# Mutating a minibinder against a deaminase domain

Our target is a CMP/dCMP-type deaminase domain-containing protein.

Target sequence: MVSQTNPTFAVGDHEAFMEFALIQAQKSPPAANKFCVGAILVDAAKGKVLSTGYSLEYPRDYKGDPGTTHAEQCCFIKIADEHNLPEERIHEVLPANTALYTTMEPCNERLSGNMTCTTRILRLQSAIKTVYVGIKEPGTFIAHNDGQEKLEANGVKVVFPVEHWRDRITKVSMTGH

Starting binder: MTEAELDALGRRIVYAFVERLDRLLAKGPRTIRQVRRMFRRFIRRLGLTDEQLAAVRAAWRRIMAELYDQR

The two are predicted to dock like this:
Amino acid sequence: MVSQTNPTFAVGDHEAFMEFALIQAQKSPPAANKFCVGAILVDAAKGKVLSTGYSLEYPRDYKGDPGTTHAEQCCFIKIADEHNLPEERIHEVLPANTALYTTMEPCNERLSGNMTCTTRILRLQSAIKTVYVGIKEPGTFIAHNDGQEKLEANGVKVVFPVEHWRDRITKVSMTGH
Amino acid sequence: MTEAELDALGRRIVYAFVERLDRLLAKGPRTIRQVRRMFRRFIRRLGLTDEQLAAVRAAWRRIMAELYDQR
Repeated sequence: MVSQTNPTFAVGDHEAFMEFALIQAQKSPPAANKFCVGAILVDAAKGKVLSTGYSLEYPRDYKGDPGTTHAEQCCFIKIADEHNLPEERIHEVLPANTALYTTMEPCNERLSGNMTCTTRILRLQSAIKTVYVGIKEPGTFIAHNDGQEKLEANGVKVVFPVEHWRDRITKVSMTGH
Repeated sequence: MTEAELDALGRRIVYAFVERLDRLLAKGPRTIRQVRRMFRRFIRRLGLTDEQLAAVRAAWRRIMAELYDQR
């Protein structure tokens, strides 16, 4: 088995972290009915990437959760599996200064009714203190995502560190549309 | 009804709604709240039993995630 270790980048180098999240997004299988999203969890004090994820990295309906597995959830699943914990308990093993980088704003509504990534972040007992976001969700036929507002209302800081990459991230996100 | 028959019924009802929804979305965007309200009106008139409603809701979660959950 070929082992792949997660990289370390300079502490506070938000562009390097978001670049790595965008690389994850490029692994997502493209389809007309989904965005290609990438995410990473980071030990911000050390600049160490703790886990990675991309939309549909796990098969549809993974462990009975209907639909695609979002990039953020994939990050959480990997930490949970590594420590033999349920996803909702990974706050027990995350470093004190854990940040999430995602290429697209975490969802706060799903038409399916499935658990949102905003909820998955918030249930972790404030372990994730800052979420760095590439872009807001592009306008579509079902228009509205208030993930930033929900996170901020619950004490999670939301930062857009690469506003000048908007077109680049949008193009990757919409691959296959 | 068997479990398979309930699943088939639920899927047929949700896909019938999807055809209606797709025509409306071609004319402009809708909110999730608007779409759910439309669906509730759509199924209210069908006179479904509790177990049939459960099958419809299970099909809804799967089909909506497949077709419209854009992440």

Every structure and outcome here is computed rather than measured, with each effect coming from a comparison of predicted interfaces.

## 1. Asp69 to Glu

We start in the binder's tail, where Asp69 forms a salt bridge with the target's Arg110, and change it to Glu. Judged against the baseline, our starting design, this mutation makes no real difference to predicted binding. Glu keeps the charge and the salt bridge, which probably explains the tie. Asp stays.

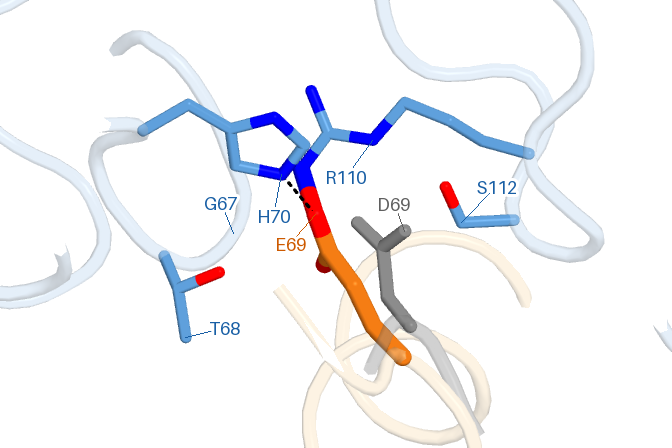
Asp69 to Glu near the target's Arg110 and Ser112, with the old side chain gray, the new one orange and target residues blue. Dashes in these pictures mark polar contacts in a single prediction; some don't hold up in repeat predictions, and the text doesn't count them.

## 2. Arg30 to Met

Now look at Arg30 to Met, in a binder loop whose backbone hydrogen-bonds to the target's Phe141 and Ala143. The predicted call: binding is about the same. Met makes the same bonds, so the backbone seems to be doing the work. We keep Arg.

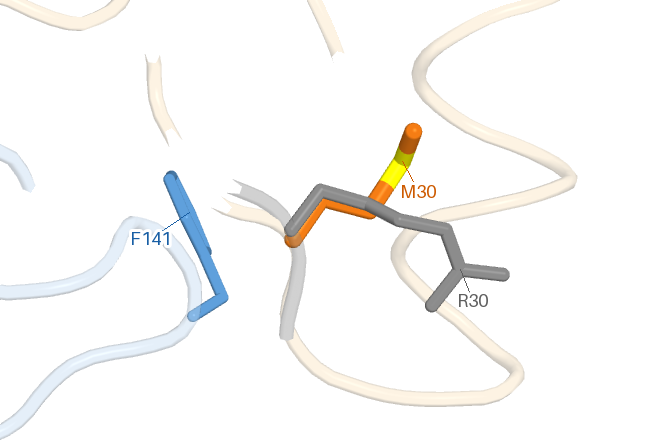
Arg30 to Met beside the target's Phe141.

## 3. Arg36 to Lys

On the binder's second helix, Arg36 hydrogen-bonds to the backbone of the target's Arg110. Lys in its place is a probable wash. The shorter side chain loses that bond and only grazes the target's Arg110 and Leu111, suggesting the bond is dispensable here. The baseline stands.

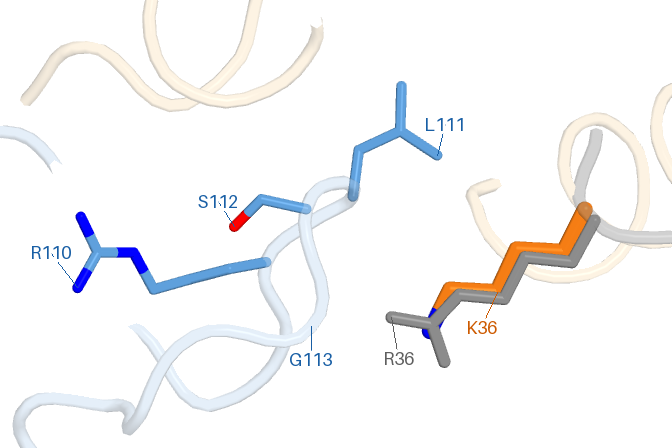
Arg36 to Lys beside target residues Arg110 to Gly113.

## 4. Ile32 to Val and Gln70 to Pro

Ile32, on the second helix, rests against the target's Glu109, Arg110, Leu111 and Ile142. Gln70, in the tail, touches the target's Phe35 and Phe141 and shares a backbone hydrogen bond with Phe35. With Val32 and Pro70 in place, the model says the binder plausibly binds better, and this becomes our baseline.

Val keeps Glu109 and Leu111, while Pro keeps its hold on Phe35. Proline may stiffen the tail in a useful shape, but we can't divide the credit between the mutations.

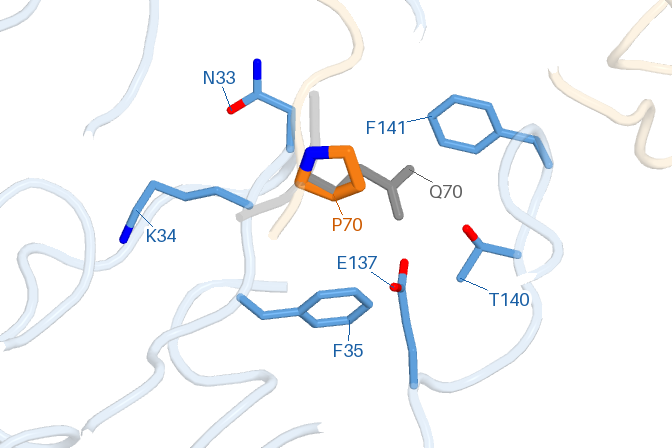
Gln70 to Pro among the target's Lys34, Phe35, Glu137 and Phe141.

## 5. Arg36 to Gln and Met64 to Tyr

Arg36, which bonds to the target's Arg110 backbone, becomes Gln. Met64, lying against the target's Leu111 and Ser112 from the third helix, becomes Tyr. This mutant is predicted to engage the target far less strongly than the baseline, and we drop it.

There is no reliable pose to inspect. Since Lys was tolerated at 36, I suspect the bulky ring at 64, though losing the charge at 36 could also matter.

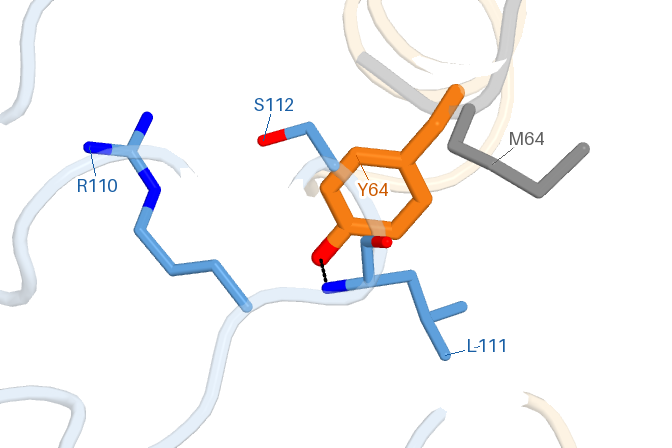
Met64 to Tyr near the target's Arg110, Leu111 and Ser112.

## 6. Trp60 to Lys

Trp60, on the third helix, covers the target's Leu111 and hydrogen-bonds to its backbone. Judged against the baseline, Lys here greatly diminishes predicted binding, and the model can't place the binder with confidence. Tryptophan offers a broad nonpolar face and a hydrogen-bond donor in one rigid group, which a flexible, charged lysine probably can't replace. Trp stays.

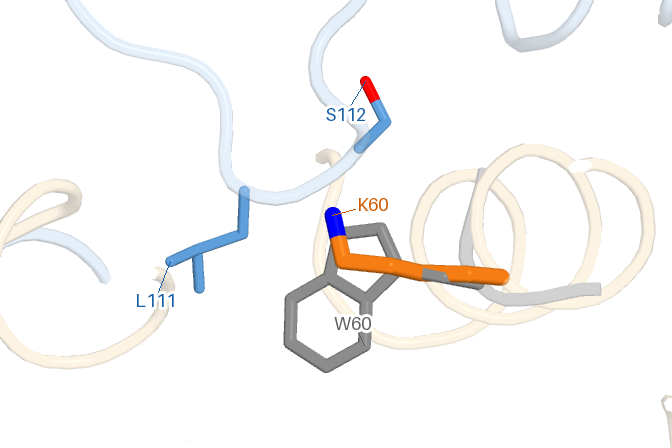
Trp60 to Lys beside the target's Leu111 and Ser112.

## 7. Leu25 to Gly and Asp69 to Ala

Take Leu25 to Gly together with Asp69 to Ala. Leu25 reaches from the first helix to the target's Phe141 and Ile142, while Asp69 bonds to the target's His70 and pairs with Arg110. The predicted call: binding is sharply reduced.

No dependable pose emerges. We have removed a nonpolar contact and a salt bridge, and glycine may loosen the helix, so either mutation could be responsible. Neither is kept.

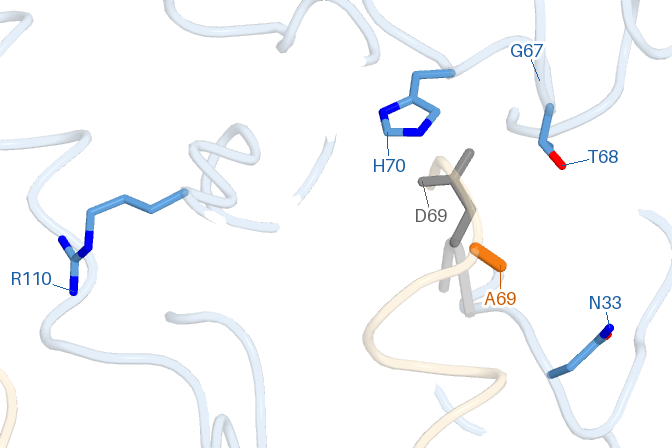
Asp69 to Ala near the target's Thr68, His70 and Arg110.

## 8. Val32 to Ala

Back on the second helix, Val32 touches the target's Glu109 and Leu111. Ala here is a probable impairment. It still meets Glu109 but no longer reaches Leu111. Ile and Val both span that gap, so this position seems to need more nonpolar bulk than a methyl group. We keep Val.

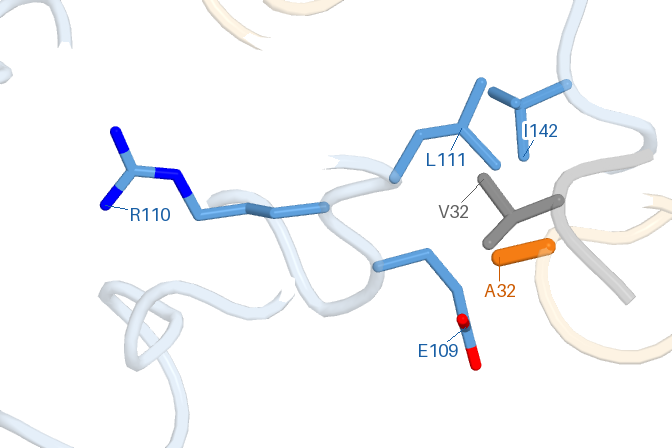
Val32 to Ala among the target's Glu109, Arg110, Leu111 and Ile142.

## 9. Leu67 to Val and Pro70 to Lys

Leu67, on the third helix, only brushes the target's Asn33, while Pro70 sits against the target's Phe35. With Val67 and Lys70 in place, the modelled binder plausibly binds worse, so the baseline holds.

Those contacts survive and don't explain the drop, although the binder's Arg71 slips off the target's Val37 and Glu137. A floppier tail is one possibility, and valine's poorer fit in a helix is another.

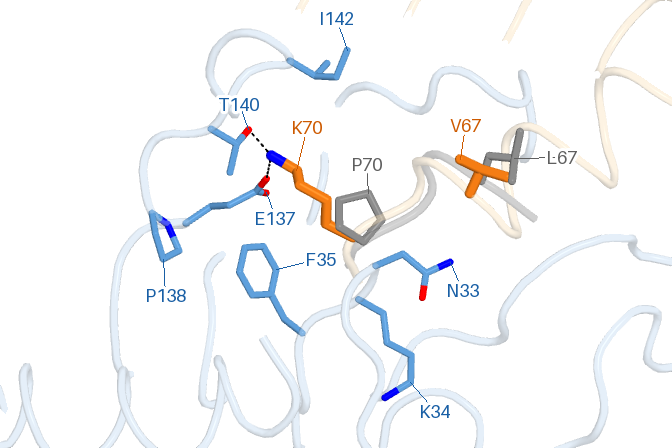
Pro70 to Lys and Leu67 to Val near the target's Asn33, Phe35 and Glu137.

## 10. Arg71 to Gln

The binder's terminal Arg71 lies among the target's Val37, His70, Met104, Cys107 and Glu137, forming a salt bridge with Glu72 and a hydrogen bond to the Glu105 backbone. The Gln mutant is predicted to engage the target more strongly than the baseline, and we adopt it.

Gln touches the target's Val37, Ser55 and His70, and hydrogen-bonds to Glu72 and the Ala71 backbone. Notice that we give up a salt bridge. A compact, neutral amide may simply fit this pocket more easily.

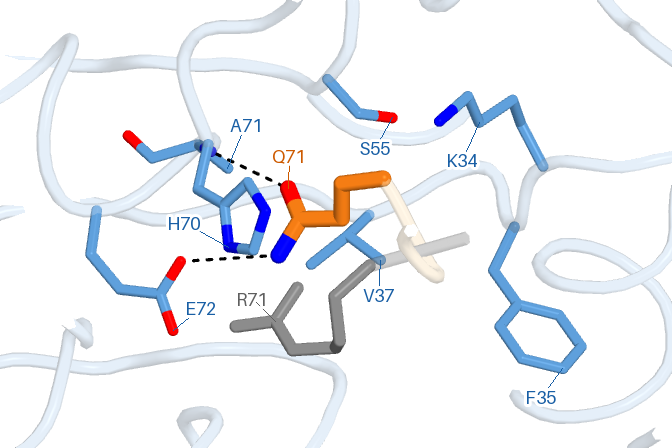
Arg71 to Gln among the target's Val37, Ser55, His70, Ala71 and Glu72.

## 11. Arg61 to Ala and Met64 to Leu

On the third helix, Arg61 leans on the target's Pro66, and Met64 on its Leu111 and Ser112. Judged against the baseline, Ala61 with Leu64 greatly diminishes predicted binding and leaves no trustworthy pose. Ala may be too short to reach Pro66, or branched Leu may fit less well than flexible Met. We can't tell which, and discard both.

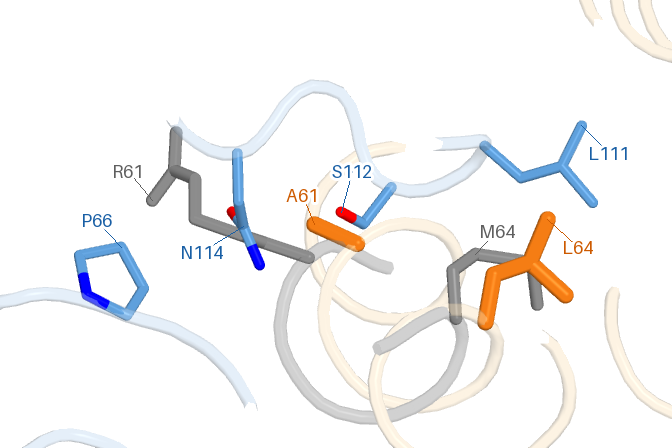
Arg61 to Ala and Met64 to Leu near the target's Pro66, Leu111, Ser112 and Asn114.

## 12. Leu25 to Tyr and Tyr68 to Phe

Next, Leu25 to Tyr with Tyr68 to Phe. Leu25 contacts the target's Phe141 and Ile142, and Tyr68, on the third helix, contacts its Leu111. The predicted call: binding is much reduced, so we keep neither.

Phe68 still meets Leu111, but Tyr25 loses Ile142, and backbone hydrogen bonds to the target's Ala143 and Lys34 disappear elsewhere. The larger ring at 25 may push the binder out of position, though we can't rule out the missing hydroxyl at 68.

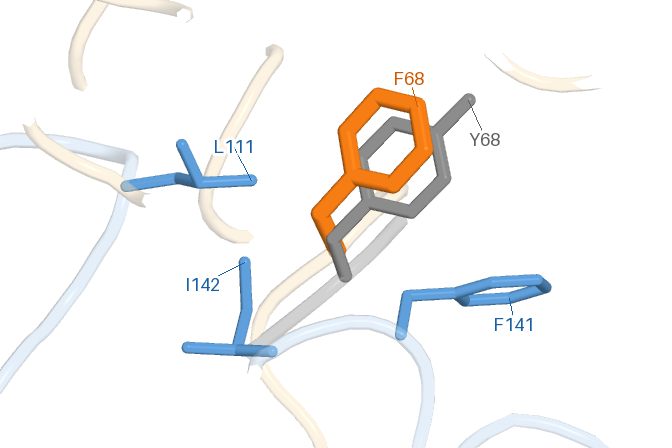
Tyr68 to Phe beside the target's Leu111, Phe141 and Ile142.

## 13. Asp69 to Ser

Asp69 now pairs with the target's Arg110 and bonds through its backbone to the target's Lys34. Ser here is a probable impairment, and a large one, with no convincing pose. Since Glu was tolerated and Ser isn't, the negative charge facing Arg110 looks important. The baseline is unchanged.

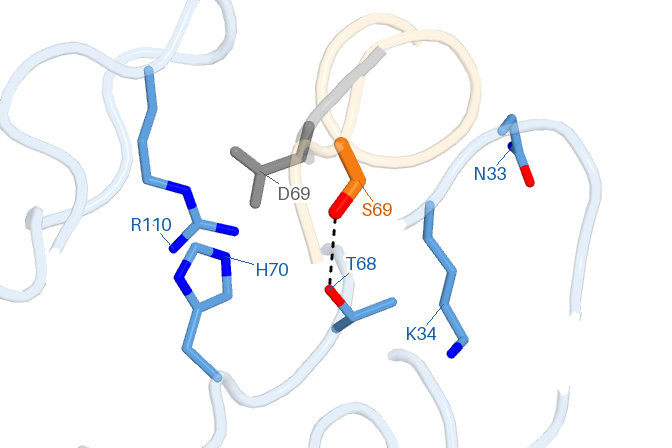
Asp69 to Ser near the target's Lys34, His70 and Arg110.

## 14. Arg30 to Leu and Asp69 to Glu

Arg30 makes its backbone bonds with the target's Phe141 and Ala143, and Asp69 its salt bridge with the target's Arg110. With Leu30 and Glu69 in place, the model says the binder plausibly binds better, and we carry both forward.

Leu30 retains only the Phe141 bond. Glu69 keeps the salt bridge and adds hydrogen bonds to the target's Ser112 and the backbone of Leu111 and Ser112. Its longer reach is a tempting explanation, but remember that Glu alone was a tie in the starting design. It may need the altered tail, or Leu30 may contribute.

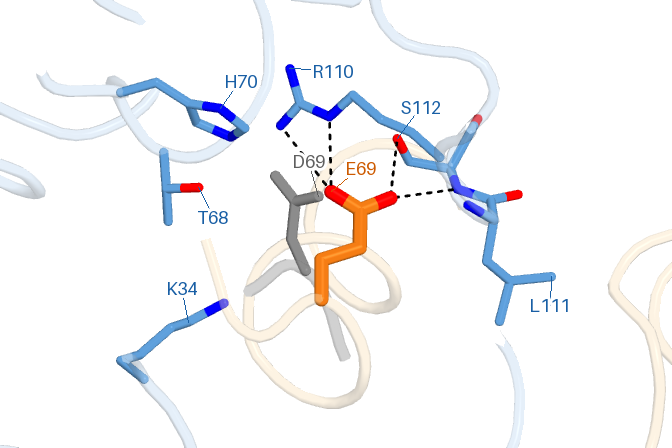
Asp69 to Glu beside the target's Arg110, Leu111 and Ser112.

## 15. Leu25 to Met and Arg61 to Gln

Leu25, touching the target's Ile142, becomes Met. Arg61, which rests on the target's Pro66 and bonds to Asn114 through both side chain and backbone, becomes Gln. This mutant is predicted to engage the target far less strongly than the baseline, and we set it aside.

Met25 touches Phe141 and Ile142, and Gln61 keeps Pro66 and the side-chain bond to Asn114. The backbone bond goes and the tail's contacts shift, but these changes hardly explain so large a drop.

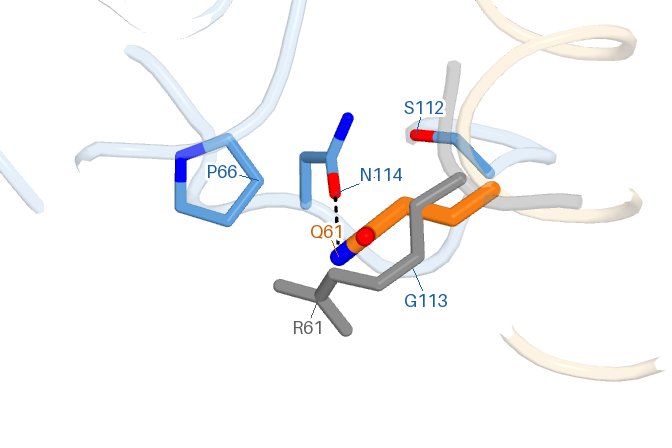
Arg61 to Gln near the target's Pro66, Ser112 and Asn114.

## What this target wants

The best design comes from mutant 14. It carries Leu30, Val32, Glu69, Pro70 and Gln71, and is predicted to bind far better than the starting design, with a confidently modelled interface.

Final binder: MTEAELDALGRRIVYAFVERLDRLLAKGPLTVRQVRRMFRRFIRRLGLTDEQLAAVRAAWRRIMAELYEPQ

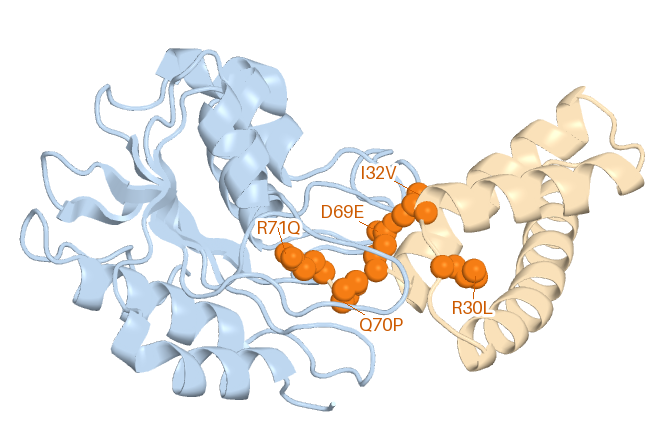
The final complex, with the target pale blue, the binder pale orange and side chains that differ from the start as orange spheres.

The predictions favor a nonpolar cradle around the target's Leu111, built from the binder's Val32, Val35, Trp60, Met64 and Tyr68. Keep tryptophan at 60 and avoid shrinking 32 to alanine.

In the binder's tail, they favor an acid at 69 facing the target's Arg110, rather than serine. They prefer glutamine to arginine at 71, where it finally sits by the target's Met104, Glu105 and Glu137. Proline at 70, against the target's Phe35, is also favored, though never tested alone.

Binder position 30 works through its backbone and appears tolerant, and 36 accepts lysine. Be wary of replacing Leu25, by the target's Ile142, or Arg61, by its Pro66 and Asn114, or Met64. Every mutant that changes one of them fares far worse in prediction, though always alongside a second mutation.